# Nanobody recognition of a Prevotellaceae antitoxin

The target is a ribbon-helix-helix domain protein from Prevotellaceae, the antitoxin component of a toxin-antitoxin system.

Target sequence, possibly a single domain of the protein: MFSQEEIDNYRAAVLAAMLAKEDADGRKVMDEKEAKMVLRGFTDDELSDGMPFNTPEEMADMLLSD

Starting nanobody, numbered sequentially along the chain: QWQLVESGGGLVQAGGSLRLSCTASGFTFSRYVSGWYRQTAGNEREWVAFIDRRDDTEYADSVKGRFTISRDNAKNTVYLQMNSLKPEDTAVYYCATLILRGGSIHSWGQGTPVTVSS

Predicted starting complex, target first:
Amino acid sequence: MFSQEEIDNYRAAVLAAMLAKEDADGRKVMDEKEAKMVLRGFTDDELSDGMPFNTPEEMADMLLSD
Amino acid sequence: QWQLVESGGGLVQAGGSLRLSCTASGFTFSRYVSGWYRQTAGNEREWVAFIDRRDDTEYADSVKGRFTISRDNAKNTVYLQMNSLKPEDTAVYYCATLILRGGSIHSWGQGTPVTVSS
């Protein structure tokens, strides 16, 4: 069971991972508004269920993939 | 093959209404953020409205109270109801879904033009 602070830090790291993503030309693939919209659609429970198994970068990939 | 097809654009008088539709094939909207963007000549596309996977919505300030985004998951379709249209709403409207595919985050349709005459 993770504390609220741990979950909040994970959310921030997942957001940072989304914002760091670049295409083949080195351009950012999304802006902050878009990334926040994707991430807010997932509850603390949904994210914390994945915390033991996924780095923030892996979680960002999962939330954006089909 | 993934596709987004926008429809419903046209010519309308200021104060009028239009309803845009965006139908997806090859994937489902319900798991993703979907939205509408618009672009005028010589400018970058700008965000207009989003709907997230929980059906919560967000609007650009310029359209709040006039535009409504919605989703019908059974029809795999996202709508933009545009009321109280103004000449500055004239643009090509694009549906997009925020999916990382092929090194890009947006899956775009071809666009549907909207012209609002005064």

All structures here are predicted, and every effect on binding is judged from those computed complexes rather than measured.

## The surroundings of target Asp66 and Val38

When it comes to isoleucine 99 to glutamate, in the binder's CDR3, predicted binding gets worse. Ile99 only grazes target Leu64 and Asp66, whereas glutamate puts a negative charge near the negative Asp66, and binder Leu100 loses contact with target Lys21. Repulsion between like charges is the likely cause. The starting design remains the running best.

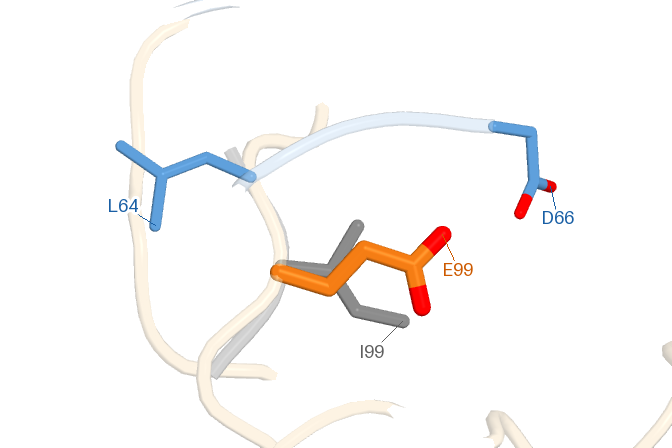
Isoleucine 99 to glutamate beside target Leu64 and Asp66, with the old side chain in gray, the new one in orange and target residues in blue. Each close-up shows one of several predicted models, with close polar atoms joined by dashes; only those that persist from model to model count as bonds in the text.

Computationally, the binder carrying tyrosine 32 to histidine, in CDR1, binds more favorably than the running best and takes its place. Tyr32 lies against target Ser65 and Asp66 and hydrogen-bonds to the Ser65 backbone. His32 keeps the contact with Asp66 and makes its hydrogen bond there instead. The smaller polar ring appears to suit this acidic end of the target.

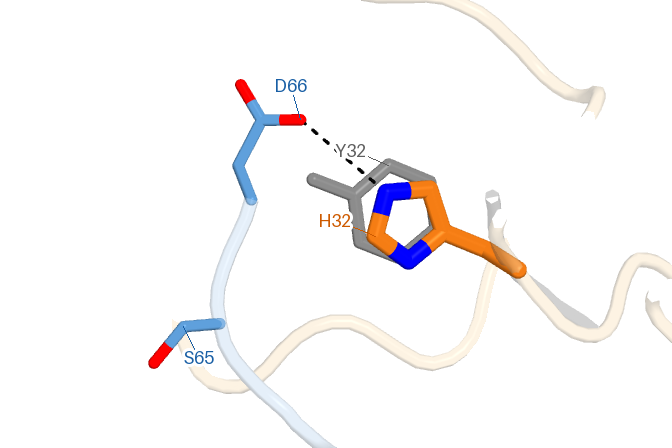
Tyrosine 32 to histidine, with target Ser65 and Asp66.

According to the prediction, the CDR1 variant valine 33 to isoleucine binds worse than the running best. Both side chains rest against Met37 and Val38 on a target helix. Binder Asp52 gains contact with target Gly41, while binder Phe50 parts from target Lys33. The extra carbon finds no new partner and may disturb an already close fit.

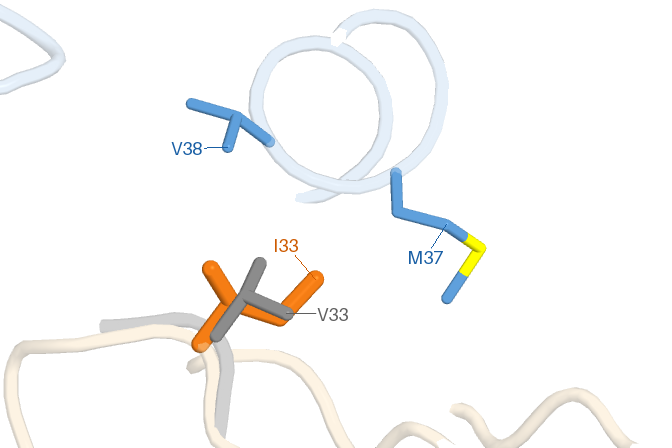
Valine 33 to isoleucine, with target Met37 and Val38.

Following phenylalanine 27 to tyrosine, also in CDR1, predicted binding is essentially unaltered, and the mutation is not kept. Tyrosine turns a marginal contact with target Asp66 into a fuller one, and binder His32 adds a hydrogen bond to the backbone of target Ser65. Additional contacts need not bring a net benefit.

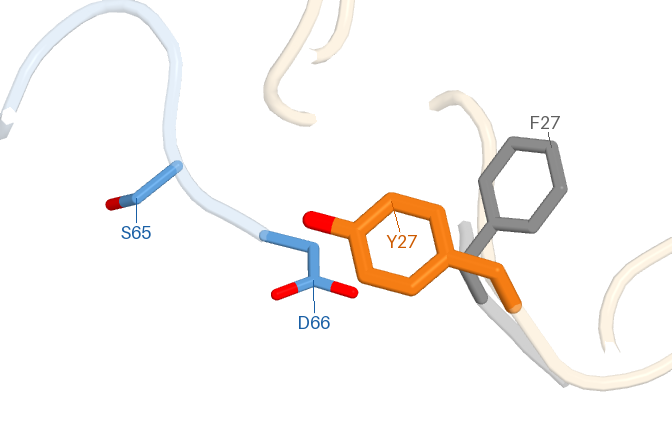
Phenylalanine 27 to tyrosine, with target Ser65 and Asp66.

## The helix end at Gly41 and the target's loops

With arginine 54 to proline, in CDR2, predicted binding gets far worse. Arg54 lies against target Gly41, but the variant cannot be placed reliably on the target, so its contacts are unknown. Proline restricts the backbone and lacks an amide hydrogen, and it may distort the loop that also carries binder Asp52 and Arg53.

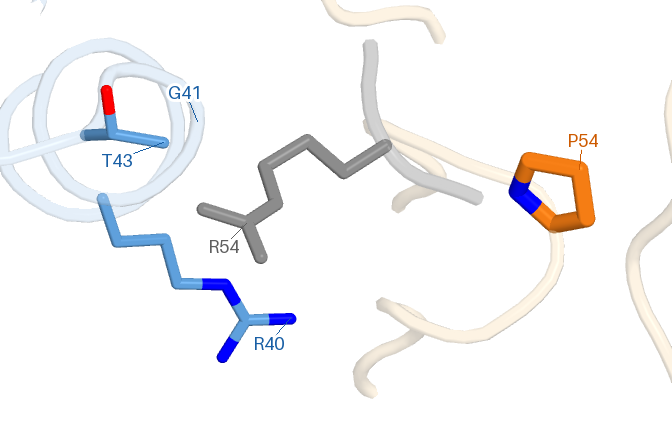
Arginine 54 to proline, laid onto the earlier design's pose, with target Arg40, Gly41 and Thr43.

In the computed complex, the binder carrying arginine 54 to tryptophan binds less favorably than the running best. Tryptophan stays against target Gly41 and adds a hydrogen bond to its backbone, while binder Glu58 and Leu100 gain packing with target Lys33 and Leu64, respectively. However, binder Phe50 loses target Lys33, and the backbone of binder Thr57 loses its hydrogen bond to target Arg40. A flexible, positive side chain may fit here better than a bulky ring.

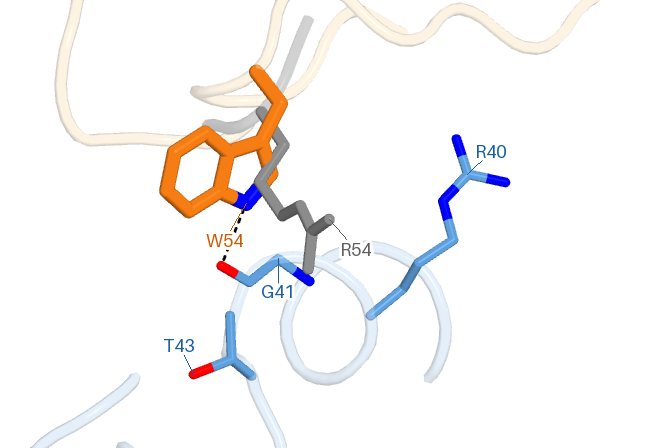
Arginine 54 to tryptophan, with target Arg40, Gly41 and Thr43.

The prediction has the histidine 32 to lysine variant binding better, and it becomes the running best. Lys32 gives up the hydrogen bond to target Asp66 but stays against that residue, where its positive charge is plausibly welcome, although no salt bridge appears. Elsewhere, binder Arg54 gains a hydrogen bond to the backbone of target Gly41 and a salt bridge with target Glu46, while binder Thr57 loses its bond to target Arg40. The benefit may therefore be partly indirect.

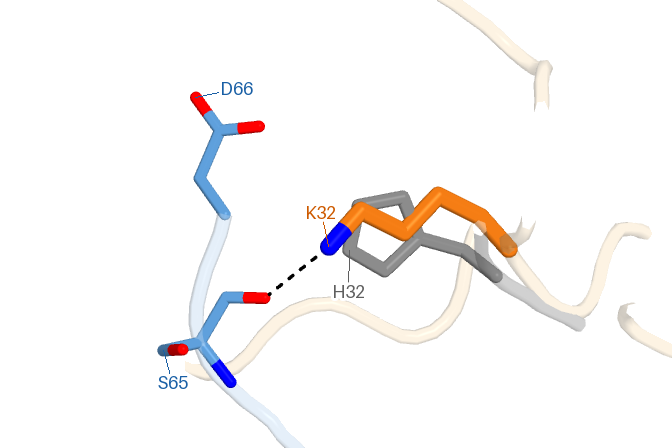
Histidine 32 to lysine, with target Ser65 and Asp66.

After isoleucine 105 to asparagine, in CDR3, predicted binding is greatly reduced. Ile105 makes a nonpolar contact with target Met30, which asparagine exchanges for a hydrogen bond to the backbone of target Val29. That bond probably cannot repay the lost packing and the cost of removing water from an amide.

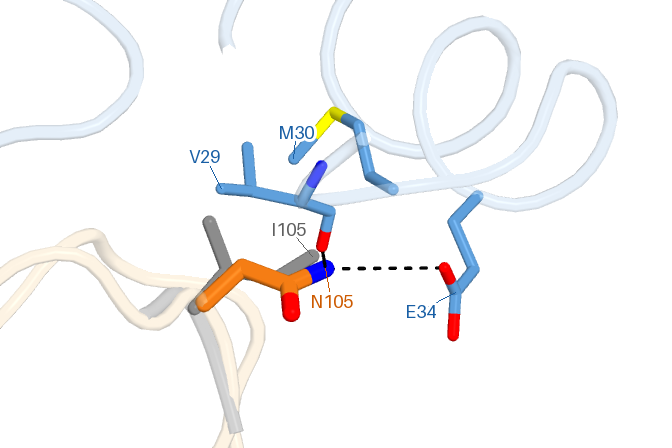
Isoleucine 105 to asparagine, with target Val29, Met30 and Glu34.

As for arginine 53 to leucine, in CDR2, modelled binding gets much worse. Arg53 lies along target Gly41 and Phe42, hydrogen-bonds to the Gly41 backbone and forms a salt bridge with target Glu46. Leucine preserves only the packing. Binder Arg54 also leaves Gly41, though binder Glu58 gains packing with target Arg40. The charged tip of arginine seems to supply much of this position's value.

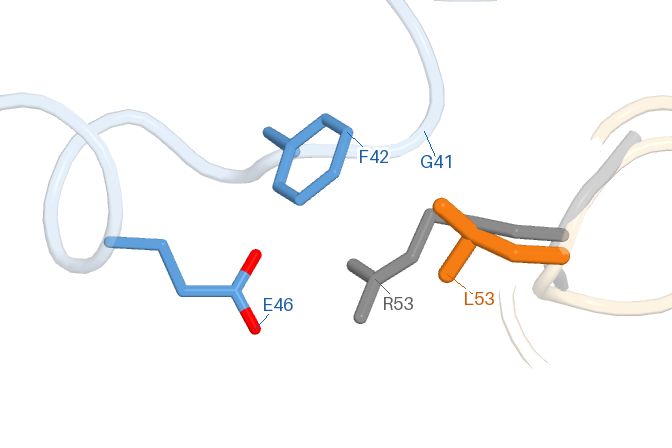
Arginine 53 to leucine, with target Gly41, Phe42 and Glu46.

## In and around the helix face at Met37

Computationally, the binder carrying valine 33 to phenylalanine binds far less favorably than the running best. The ring keeps target Val38 and reaches Gly41 and Phe42, but gives up Met37. Binder Phe50 loses target Lys33 and binder Arg54 its salt bridge, although binder Ile105 gains target Leu64. Together with the isoleucine variant, this suggests a site sized for valine, where the penalty grows with bulk.

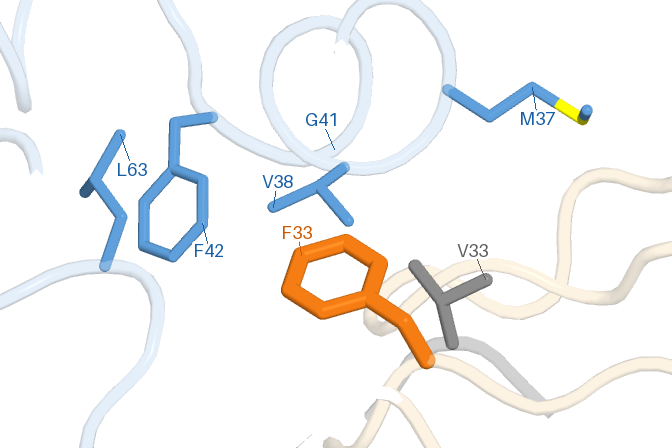
Valine 33 to phenylalanine, with target Met37, Val38, Gly41, Phe42 and Leu63.

According to the prediction, the CDR2 variant aspartate 56 to glutamate binds about as well as the running best, which stays unchanged. Asp56 skims target Met37 and Arg40, and the longer acid skims only Arg40. The salt bridge from binder Arg54 to target Glu46 disappears without evident cost, suggesting that it is dispensable.

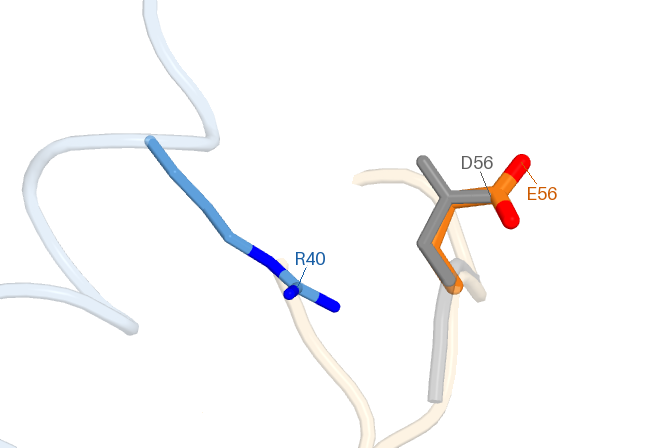
Aspartate 56 to glutamate, with target Arg40.

Following isoleucine 51 to tryptophan, in CDR2, computed binding is sharply reduced. Neither side chain does more than brush target Met37. The changes fall on the binder neighbors: Phe50 loses target Lys33, and Asp52 gains packing with target Arg40. The large ring may alter the binder's own packing, though the contacts alone do not explain so large a penalty.

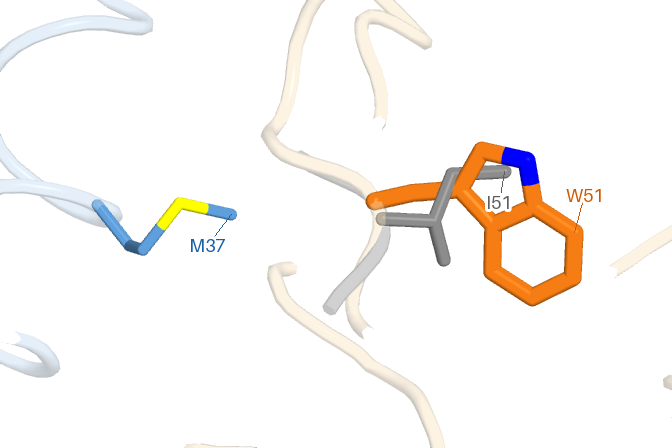
Isoleucine 51 to tryptophan, with target Met37.

When it comes to isoleucine 105 to valine, predicted binding stays about where it was, and isoleucine is retained. Valine preserves the contact with target Met30 and also meets Val29. Set beside the asparagine variant, this suggests that nonpolar character matters more here than exact length.

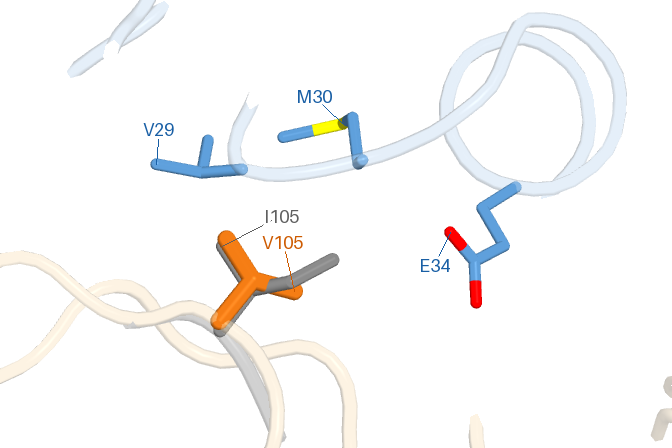
Isoleucine 105 to valine, with target Val29, Met30 and Glu34.

The binder carrying leucine 98 to aspartate, in CDR3, is computed to bind far less favorably than the running best. Leu98 sits against target Glu34 and Val38, but the variant's placement is too uncertain for its contacts to be read. Aspartate would presumably remove nonpolar cover from Val38 and bring a like charge toward Glu34.

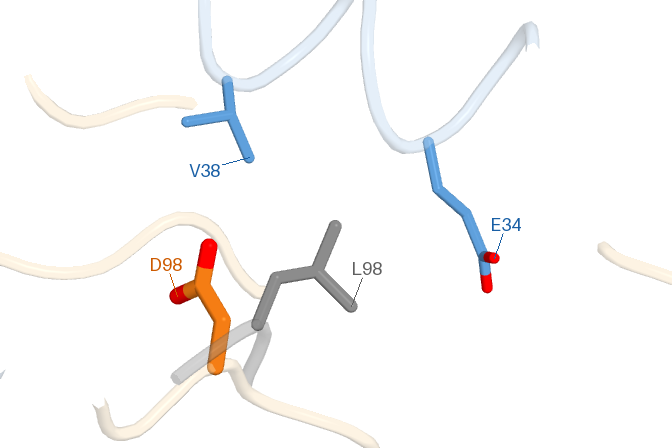
Leucine 98 to aspartate, laid onto the earlier design's pose, with target Glu34 and Val38.

## The Arg40 flank and the binder's periphery

By the prediction, the aspartate 56 to methionine variant binds much like the running best, and it is not carried forward. In place of aspartate's faint contacts, the backbone of Met56 hydrogen-bonds to target Arg40, while binder Arg54 loses its interactions with target Gly41 and Glu46. These changes may offset each other, and position 56 does not appear to need a negative charge.

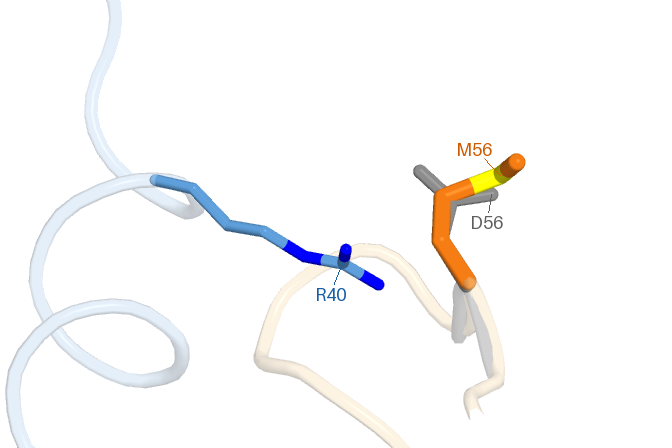
Aspartate 56 to methionine, with target Arg40.

After isoleucine 51 to phenylalanine, predicted binding is reduced. Position 51 still hardly reaches target Met37. Binder Asp52 gains contact with that methionine, but binder Phe50 loses its packing against target Lys33, Glu34 and Met37. As with tryptophan, an aromatic ring here seems to act by unsettling the adjacent residue.

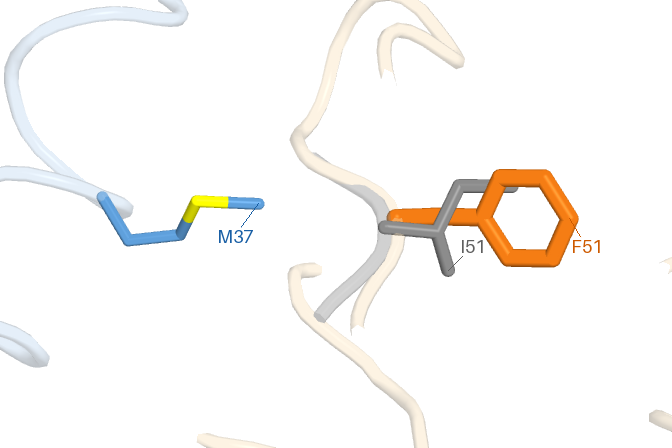
Isoleucine 51 to phenylalanine, with target Met37.

With threonine 57 to glutamate, in CDR2, modelled binding stays roughly the same, so threonine remains. Either residue makes only glancing contact with target Arg40, and no salt bridge forms. An opposite charge that is merely nearby seems to add little.

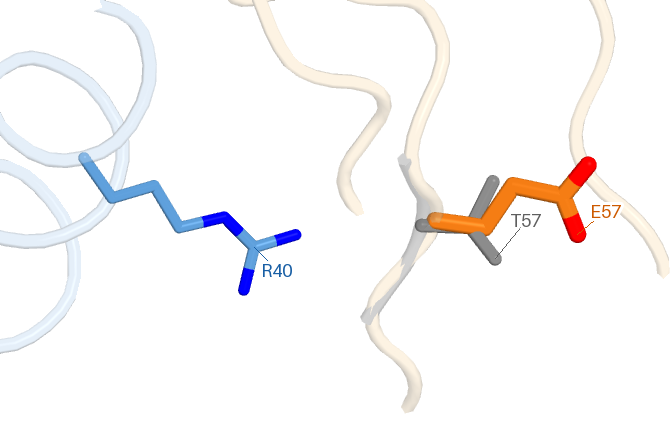
Threonine 57 to glutamate, with target Arg40.

Computationally, the binder carrying glutamate 58 to isoleucine, in CDR2, binds less favorably than the running best. Glu58 forms salt bridges with target Lys33 and Arg40 while resting against Met37. Isoleucine keeps only the Met37 contact, which binder Asp52 now shares. Loss of the charge pairing is the likely reason for the decline.

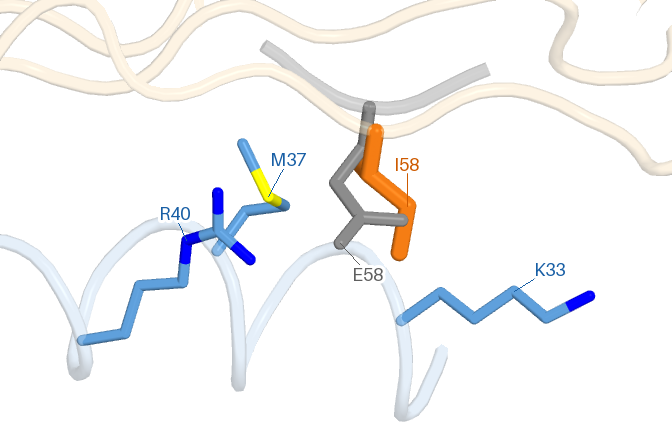
Glutamate 58 to isoleucine, with target Lys33, Met37 and Arg40.

According to the prediction, the CDR1 variant phenylalanine 29 to isoleucine binds better than the running best and replaces it. Neither residue has a consistent contact with the target. Binder Asp52 gains packing with target Met37, but this also occurs in variants that fare worse, so the contacts do not explain the improvement. A subtle change in how CDR1 sits on the binder is one possibility.

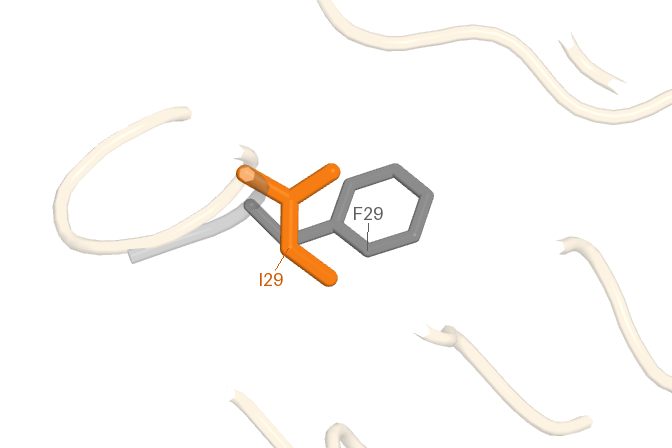
Phenylalanine 29 to isoleucine, with no target residue close enough to be drawn.

## The interface as a whole

The best design overall carries phenylalanine 29 to isoleucine and tyrosine 32 to lysine, the latter reached by way of histidine. It is predicted to bind far better than the starting design, and its interface is modelled with confidence.

Final sequence: QWQLVESGGGLVQAGGSLRLSCTASGFTISRKVSGWYRQTAGNEREWVAFIDRRDDTEYADSVKGRFTISRDNAKNTVYLQMNSLKPEDTAVYYCATLILRGGSIHSWGQGTPVTVSS

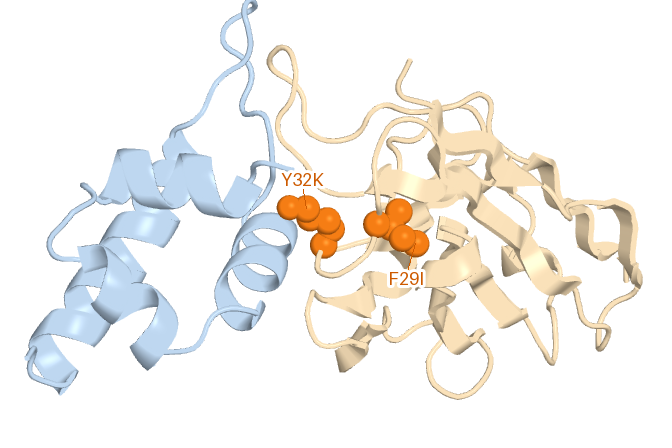
The whole final complex, with the target in pale blue, the binder in pale orange and the side chains that differ from the start as orange spheres.

The predictions favor a closely fitted nonpolar center against the target helix bearing Glu34, Met37 and Val38. On the binder, this means a small valine at 33, leucine at 98 and an undisturbed Phe50, with isoleucine or valine at 105 to meet target Val29 and Met30.

Around that center they favor complementary charges: binder Arg53 for target Glu46 and the Gly41 backbone, binder Glu58 for target Lys33 and Arg40, and binder Lys32 beside target Asp66. Other modelled contacts are untested by mutation. These include binder Asp52 pairing with target Arg40, binder Tyr37 and His106 hydrogen-bonding to target Glu34, and binder Trp2, Trp47 and Leu100 meeting target Asp66, Lys33 and Leu64, respectively.

The predictions disfavor acidic residues at binder positions 98 and 99, added bulk at 33, aromatic rings at 51, proline or tryptophan at 54, asparagine at 105, and nonpolar replacements at 53 and 58. Positions 27, 56 and 57 tolerate the mutations tried. Residues with little or no target contact also deserve attention, since the predictions prefer isoleucine to phenylalanine at both 29 and 51.